Q: The target is a MaoC family dehydratase: MQMNFQVGDRASIRRTVTESDIVNFAGITGDFNPVHVDEEYAKDTVFGGRIAHGLFTASLISSVLGNKLPGPGCVYLKQTLTFLAPVRIGDTIEAEVEVLEIIEDKGRLRLSTTCKNQAGKTVLNGEAIVKI

The starting design is a 65-residue minibinder: DKKRRVYVRVDGGPAELVAEFPAPDDPNLNLARLLGPFDVHPKGPDKPSTLEILFKDDDDDISFD

Backbone model:
Amino acid sequence: MQMNFQVGDRASIRRTVTESDIVNFAGITGDFNPVHVDEEYAKDTVFGGRIAHGLFTASLISSVLGNKLPGPGCVYLKQTLTFLAPVRIGDTIEAEVEVLEIIEDKGRLRLSTTCKNQAGKTVLNGEAIVKI
Amino acid sequence: DKKRRVYVRVDGGPAELVAEFPAPDDPNLNLARLLGPFDVHPKGPDKPSTLEILFKDDDDDISFD
């Protein structure tokens, strides 16, 4: 086991959400709920306009885990997510992970996982457990 | 033959099996491809939703607890 990680290690990515991101995500997943893809429908909801799929935003977390920290070779075991606020086309989202615990005897990391928008508002929060 | 199963709980509800595949190696970490058309988002601008995801092998001791 390579244990090059320390509690408090962090990594992040930042991405502006585009309309094509949302349309492509709907196409890949089959999730065509009109709140995500139909602006006329969405503007009559409590959201007042289209919102991103929660799993689109969550996928930014998995990108950090898989590409940066711990990086390639890790395997998801568990993810908890609280979808705190809507994400909209045009938002810039920063997804950040931080090592909370190293479980050496099982080769696991527990990480906090958070997405914040351009105003500093937390839109998604949770924890991941991965095997390294 | 080992399998990997993906279970979810939405808003603390009952666990649901949403994916099952052979586990020869590291599956794609892209949650969207694993969960298919599963839709989740906040219930309103100030009304959260929760999702818990468990990626479980046959002999794994990981659980929702």
């Amino acid at each position: 086991m390579q244990m090059n990680f320390q509690v408090g290690d962090r990594a992040s990515i930042r991405r502006t959400v585009t309309e094509s991101d949302i349309v492509n995500f709907a196409g890949i997943t089959g999730d065509f709920n009109p709140v995500h893809v139909d602006e006329e429908y969405a503007k009559d909801t409590v959201f007042g306009g289209r919102i991103a799929h929660g799993l689109f935003t969550a996928s930014l977390i998995s990108s950090v885990l898989g590409n940066k920290l711990p990086g390639p070779g890790c395997v998801y075991l568990k993810q908890t997510l609280t979808f705190l606020a809507p994400v909209r086309i045009g938002d810039t989202i920063e997804a950040e992970v931080e090592v909370l615990e190293i479980i050496e005897d099982k080769g696991r990391l527990r990480l906090s996982t958070t997405c914040k928008n351009q105003a500093g508002k937390t839109v998604l929060n949770g924890e991941a457990i991965v095997k390294i | 033959d080992k399998k990997r199963r993906v279970y979810v709980r939405v808003d603390g509800g009952p666990a649901e099996l949403v994916a099952e595949f052979p586990a020869p190696d590291d599956p794609n970490l892209n949650l969207a491809r694993l969960l298919g058309p599963f839709d989740v988002h906040p219930k309103g601008p100030d009304k959260p939703s929760t999702l818990e995801i468990l990626f479980k092998d046959d002999d794994d001791d990981i659980s929702f607890d």

How does it sit?

A: Its third strand, S49 to F55, pairs backbone to backbone with target L77, Q79, L81 and F83. Its first helix meets target F25, L55, A58 and Y76, the following loop reaches target H36 and G54, and its tail lies by target K78 and R108. All structures and outcomes here are computed predictions, not laboratory measurements.

Q: With that as the incumbent, what do I53F and D65P do?

A: This mutant scores below it. Strand residue F53 keeps the backbone bond and adds side-chain contact with target Y76 and Q79, while P65 stays peripheral. However, binder L29, L51 and F64 lose contacts, perhaps because the ring crowds its neighbours or proline constrains the tail.

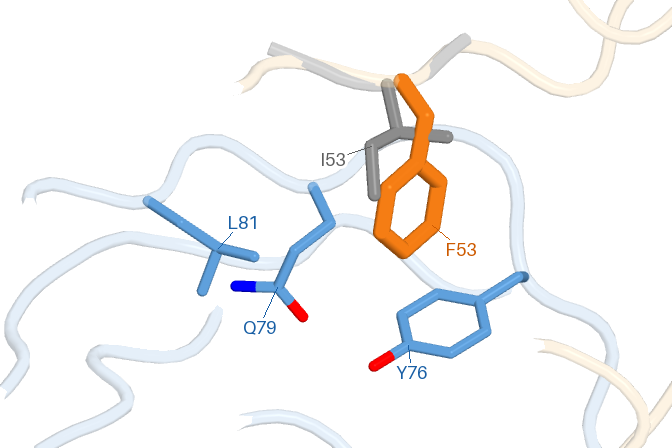
I53F beside target Y76, Q79 and L81, with the old side chain gray, the new one orange and target residues blue. The close-ups each come from a single predicted structure, whose polar contacts are dashed; the text goes by what most predictions agree on, which may be fewer bonds.

Q: What about D39Y, P42I and T50F?

A: They come out far behind. Loop position 39 gives up hydrogen bonds to target N33 and H36, position 42 leaves target A85 and P86, and binder V40 loses its backbone bond. Broader strand contact from F50 apparently cannot compensate.

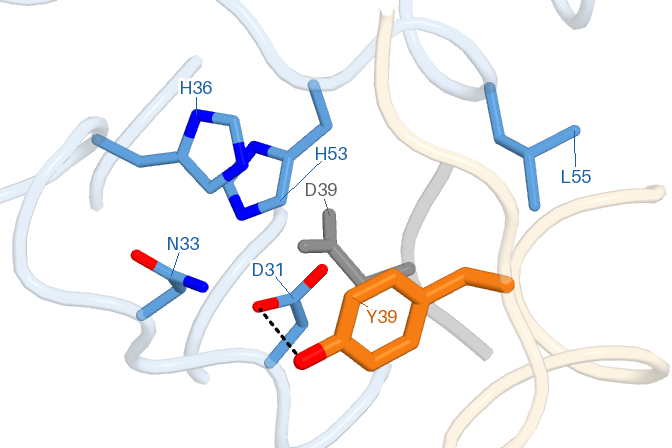
D39Y near target D31, N33 and H36.

Q: And D26E with G36P?

A: The pair is predicted to be neutral, so the incumbent stays. Both loop positions are marginal: 26 brushes target G73 instead of V75, and 36 loses only a faint touch on target T29.

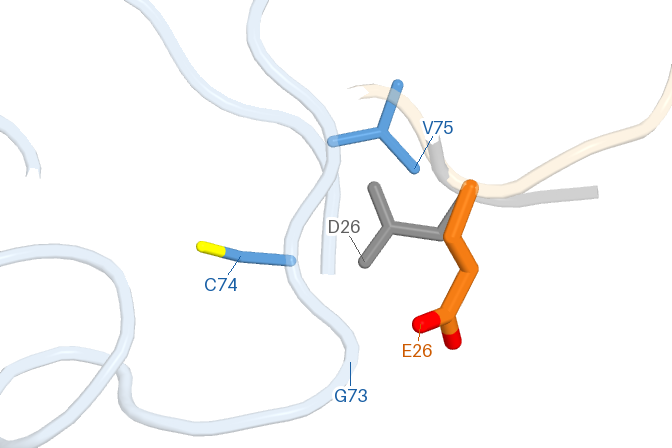
D26E beside target G73, C74 and V75.

Q: How do A32E and I53T fare?

A: They score far below the incumbent, and the binder cannot be placed reliably. Helix residue A32 rests against target F25, where a larger, charged group plausibly fits badly, but threonine also makes the pairing strand more polar. Either could be responsible.

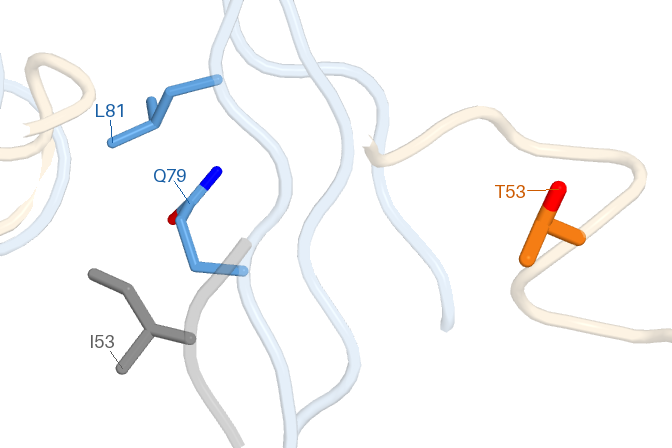
I53T laid onto the incumbent's pose, beside target Q79 and L81.

Q: What of N30S, F38T and D61R?

A: They come out about level and are not kept. Position 30 remains free of the target, T38 only grazes target L55 where the ring leaned on it, and R61 forfeits salt bridges to target K106 and R108. The contacts do not explain this tolerance.

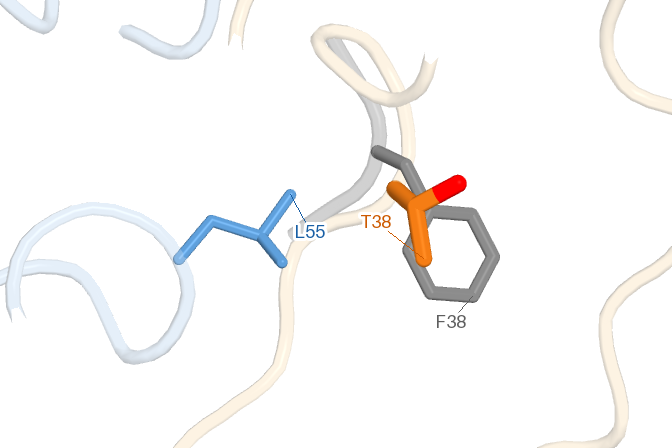
F38T beside target L55.

Q: And P37I, D60P and F64I?

A: These loop changes are predicted to be strongly deleterious. Position 37 leaves target G30, 60 loses its faint contacts, and 64 loses its backbone bond to target K78. Contacts around the binder's helix also go, suggesting that removing one proline and adding another reshapes the backbone.

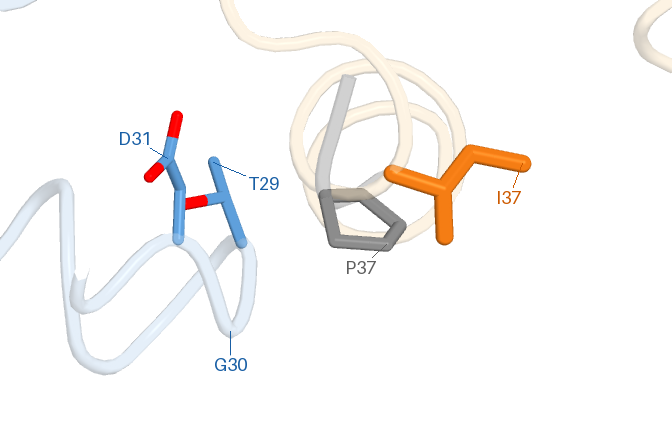
P37I near target T29, G30 and D31.

Q: What happens with S49T and I62M?

A: The mutant comes out ahead and becomes the incumbent. T49 keeps the backbone bond to target F83, while tail residue 62 stays against target K78 and trades target I129 for L77. Threonine's preference for strands may help, though neither change appears alone.

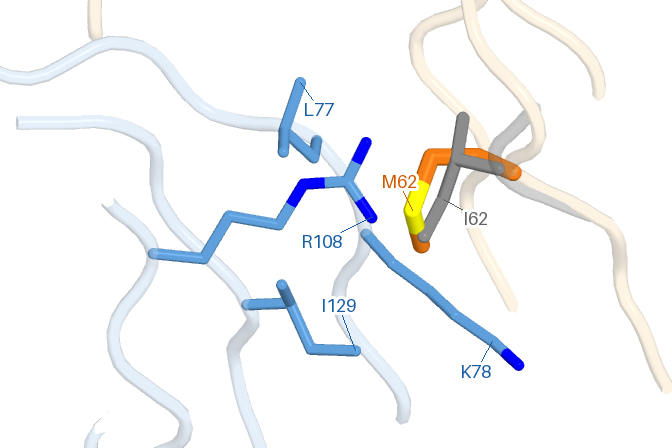
I62M among target L77, K78, R108 and I129.

Q: How about R4M and N30Q?

A: They score below the new incumbent. In the first strand, methionine cannot replace arginine's hydrogen bond to the backbone of target Y76. Q30 gains a bond to target S62, but binder L31 loses contact there.

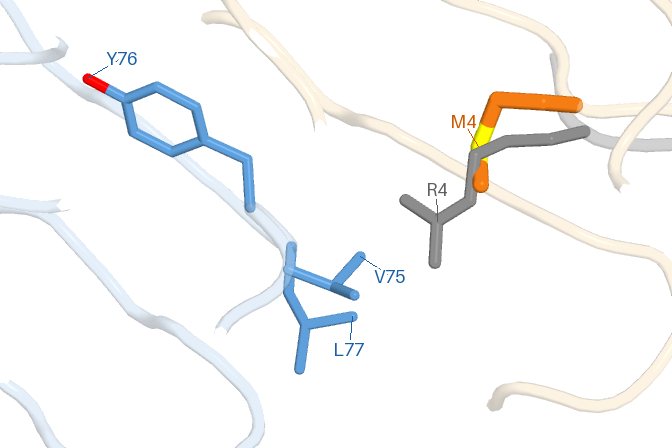
R4M near target V75, Y76 and L77.

Q: And L29F, D39S and H41D?

A: This mutant comes out behind. F29 only skims target S62 and Y76, where leucine sat closely, and S39 loses the bonds to target N33 and H36. D41 hydrogen-bonds to target H36 and G54 but leaves target F47, so the new polar contacts seem insufficient repayment.

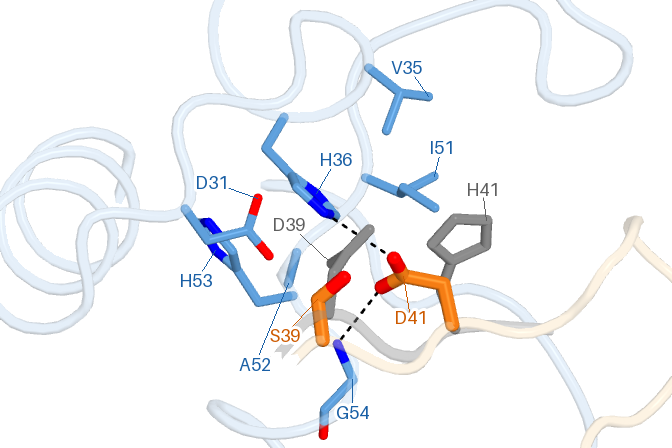
H41D and D39S near target D31, H36, I51 and G54.

Q: What do P37Q, K43F and E52L do?

A: They score far below the incumbent. Strand residue L52 settles against target K78 and T80, and F43 remains marginal. But Q37 leaves target G30, and binder L29 loses target S62, L65 and Y76, possibly because the loop needs proline's rigidity.

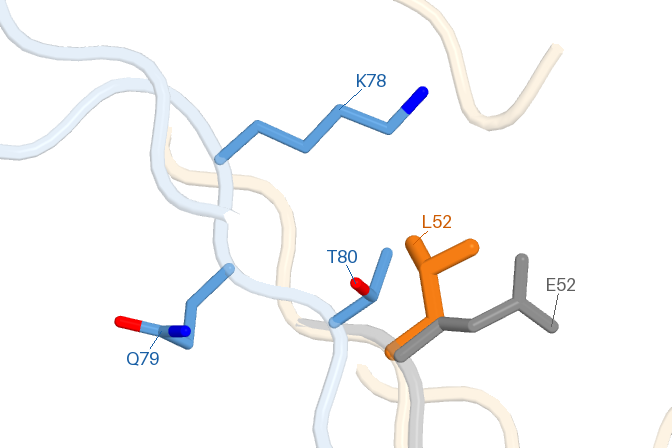
E52L beside target K78, Q79 and T80.

Q: And K43D, P48L and D60M?

A: The set is predicted to be strongly deleterious. D43 loses a faint touch, while L48 adds target T82 and M60 meets target L77. Meanwhile binder L29 and P37 lose contacts, so these local hydrophobic gains may disturb the overall seating.

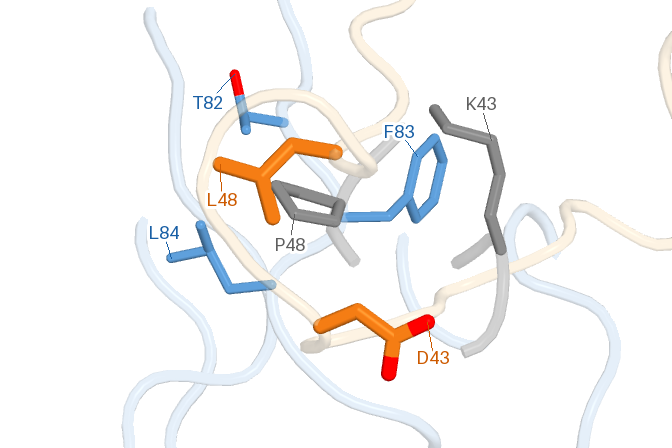
P48L and K43D, with target T82, F83 and L84.

Q: What about L31I with T50I?

A: They score about the same, leaving the incumbent in place. Helix residue I31 adds target S59 and a backbone bond to target S62, while strand residue I50 loosens against target T82. The effects may cancel.

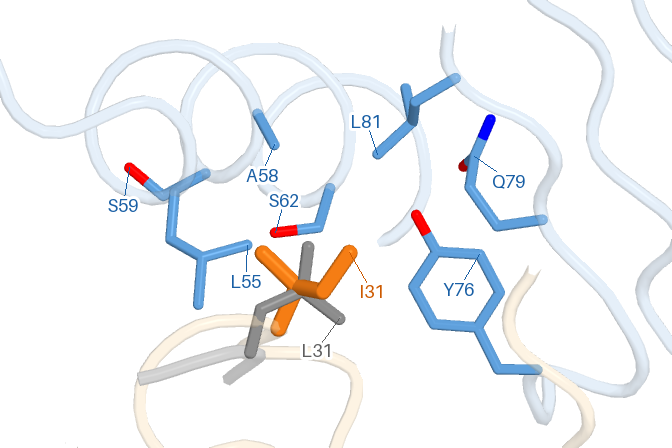
L31I among target A58, S59, S62 and Y76.

Q: How do P24D, H41Y and M62I fare?

A: They score above the incumbent and are carried forward. Y41 keeps target H36, F47 and I51 and adds target V35, so the larger ring may fill this mostly hydrophobic patch better. D24 loses a slight touch on target V75, I62 regains target I129, and binder N28 gains a bond to the backbone of target Y76. No single change can take the credit.

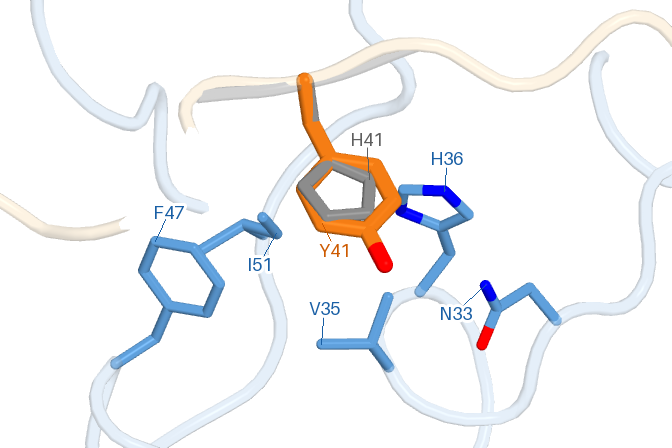
H41Y among target V35, H36, F47 and I51.

Q: And R4W, G36S and L51K?

A: They come out far behind, with no dependable placement. Strand residue L51 lies against target L81 and F83, a greasy setting likely to resist lysine's charge. Replacing the hydrogen-bonding R4 or flexible G36 could also contribute.

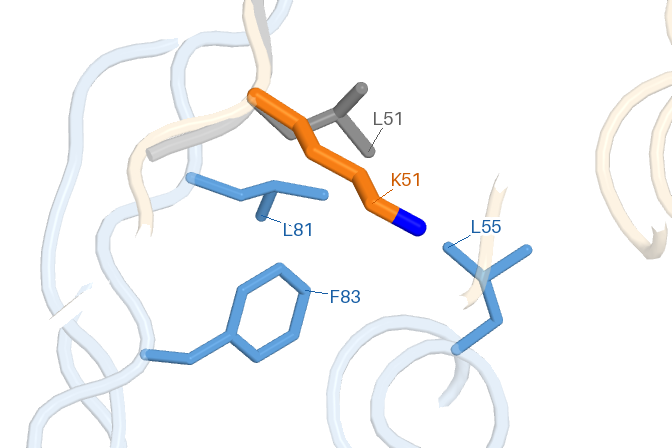
L51K beside target L55, L81 and F83.

Q: What of G36M with L54V?

A: The pair scores far below the incumbent. M36 presses on target T29, which glycine only brushed, while the shorter V54 eases away from target K78. Binder N28 and L29 lose hydrogen bonds, which may outweigh the gains at binder P42 and I62.

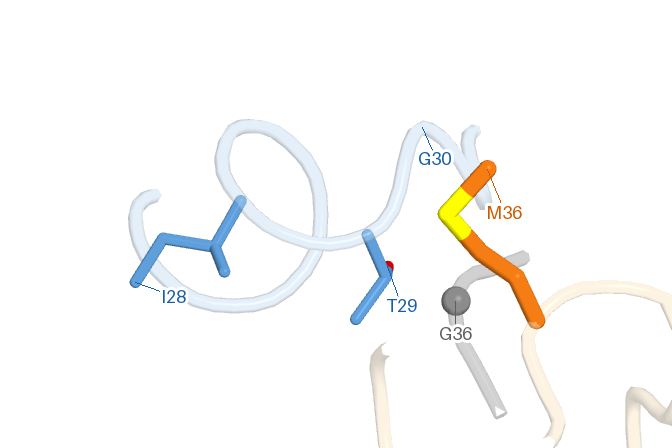
G36M beside target I28, T29 and G30.

Q: And G36M with N30Q?

A: This too is predicted to be strongly deleterious. Neither residue gains a firm contact, binder L29 loses target S62 and Y76, and binder L31 loses target A58. Both G36M mutants fare badly, suggesting that methionine disrupts the turn after the helix, although it is never isolated.

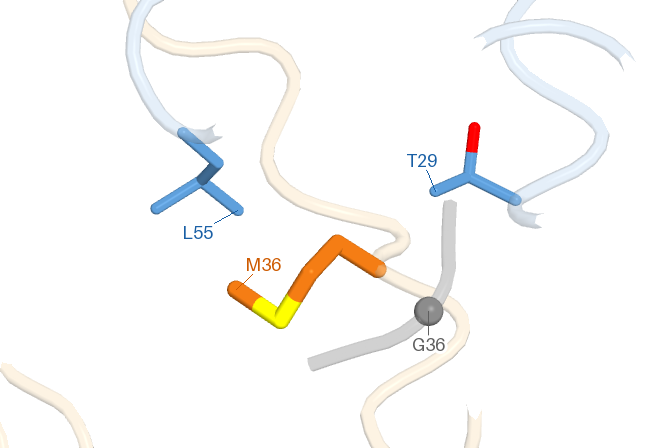
G36M near target T29 and L55.

Q: Which design is best overall?

A: It carries P24D, H41Y and S49T, with position 62 back to isoleucine, and scores above the start with a confidently predicted interface: DKKRRVYVRVDGGPAELVAEFPADDDPNLNLARLLGPFDVYPKGPDKPTTLEILFKDDDDDISFD

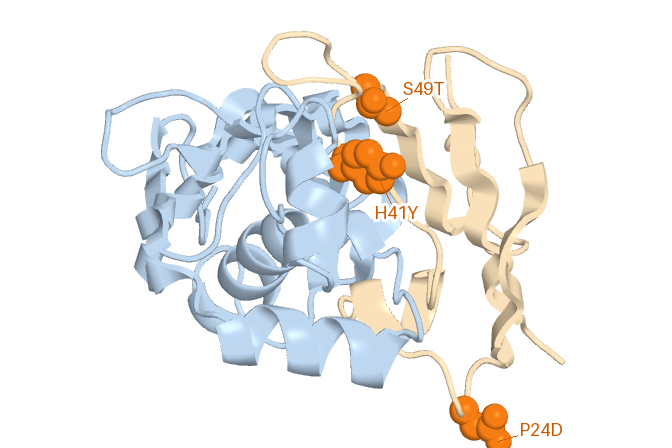
The final complex, with the target pale blue, the binder pale orange and side chains that differ from the start as orange spheres.

Q: What does this target want from a binder?

A: The predictions favor a strand paired along target L77 to F83, with threonine at binder position 49 and a hydrophobic L51. They favor leucine at 29, a small A32, an aliphatic residue at 31, hydrogen-bonding R4 and D39, and tyrosine at 41 against the patch around target F47. Because the changes come in groups, these preferences are inferences.

Binder positions 26, 38 and 61 appear more forgiving. The predictions argue against charge at 32 or 51, methionine at 36, and replacing the loop prolines at 37, 42 and 48. Extra hydrophobic contact generally scores poorly when it comes with lost hydrogen bonds or a loosened L29.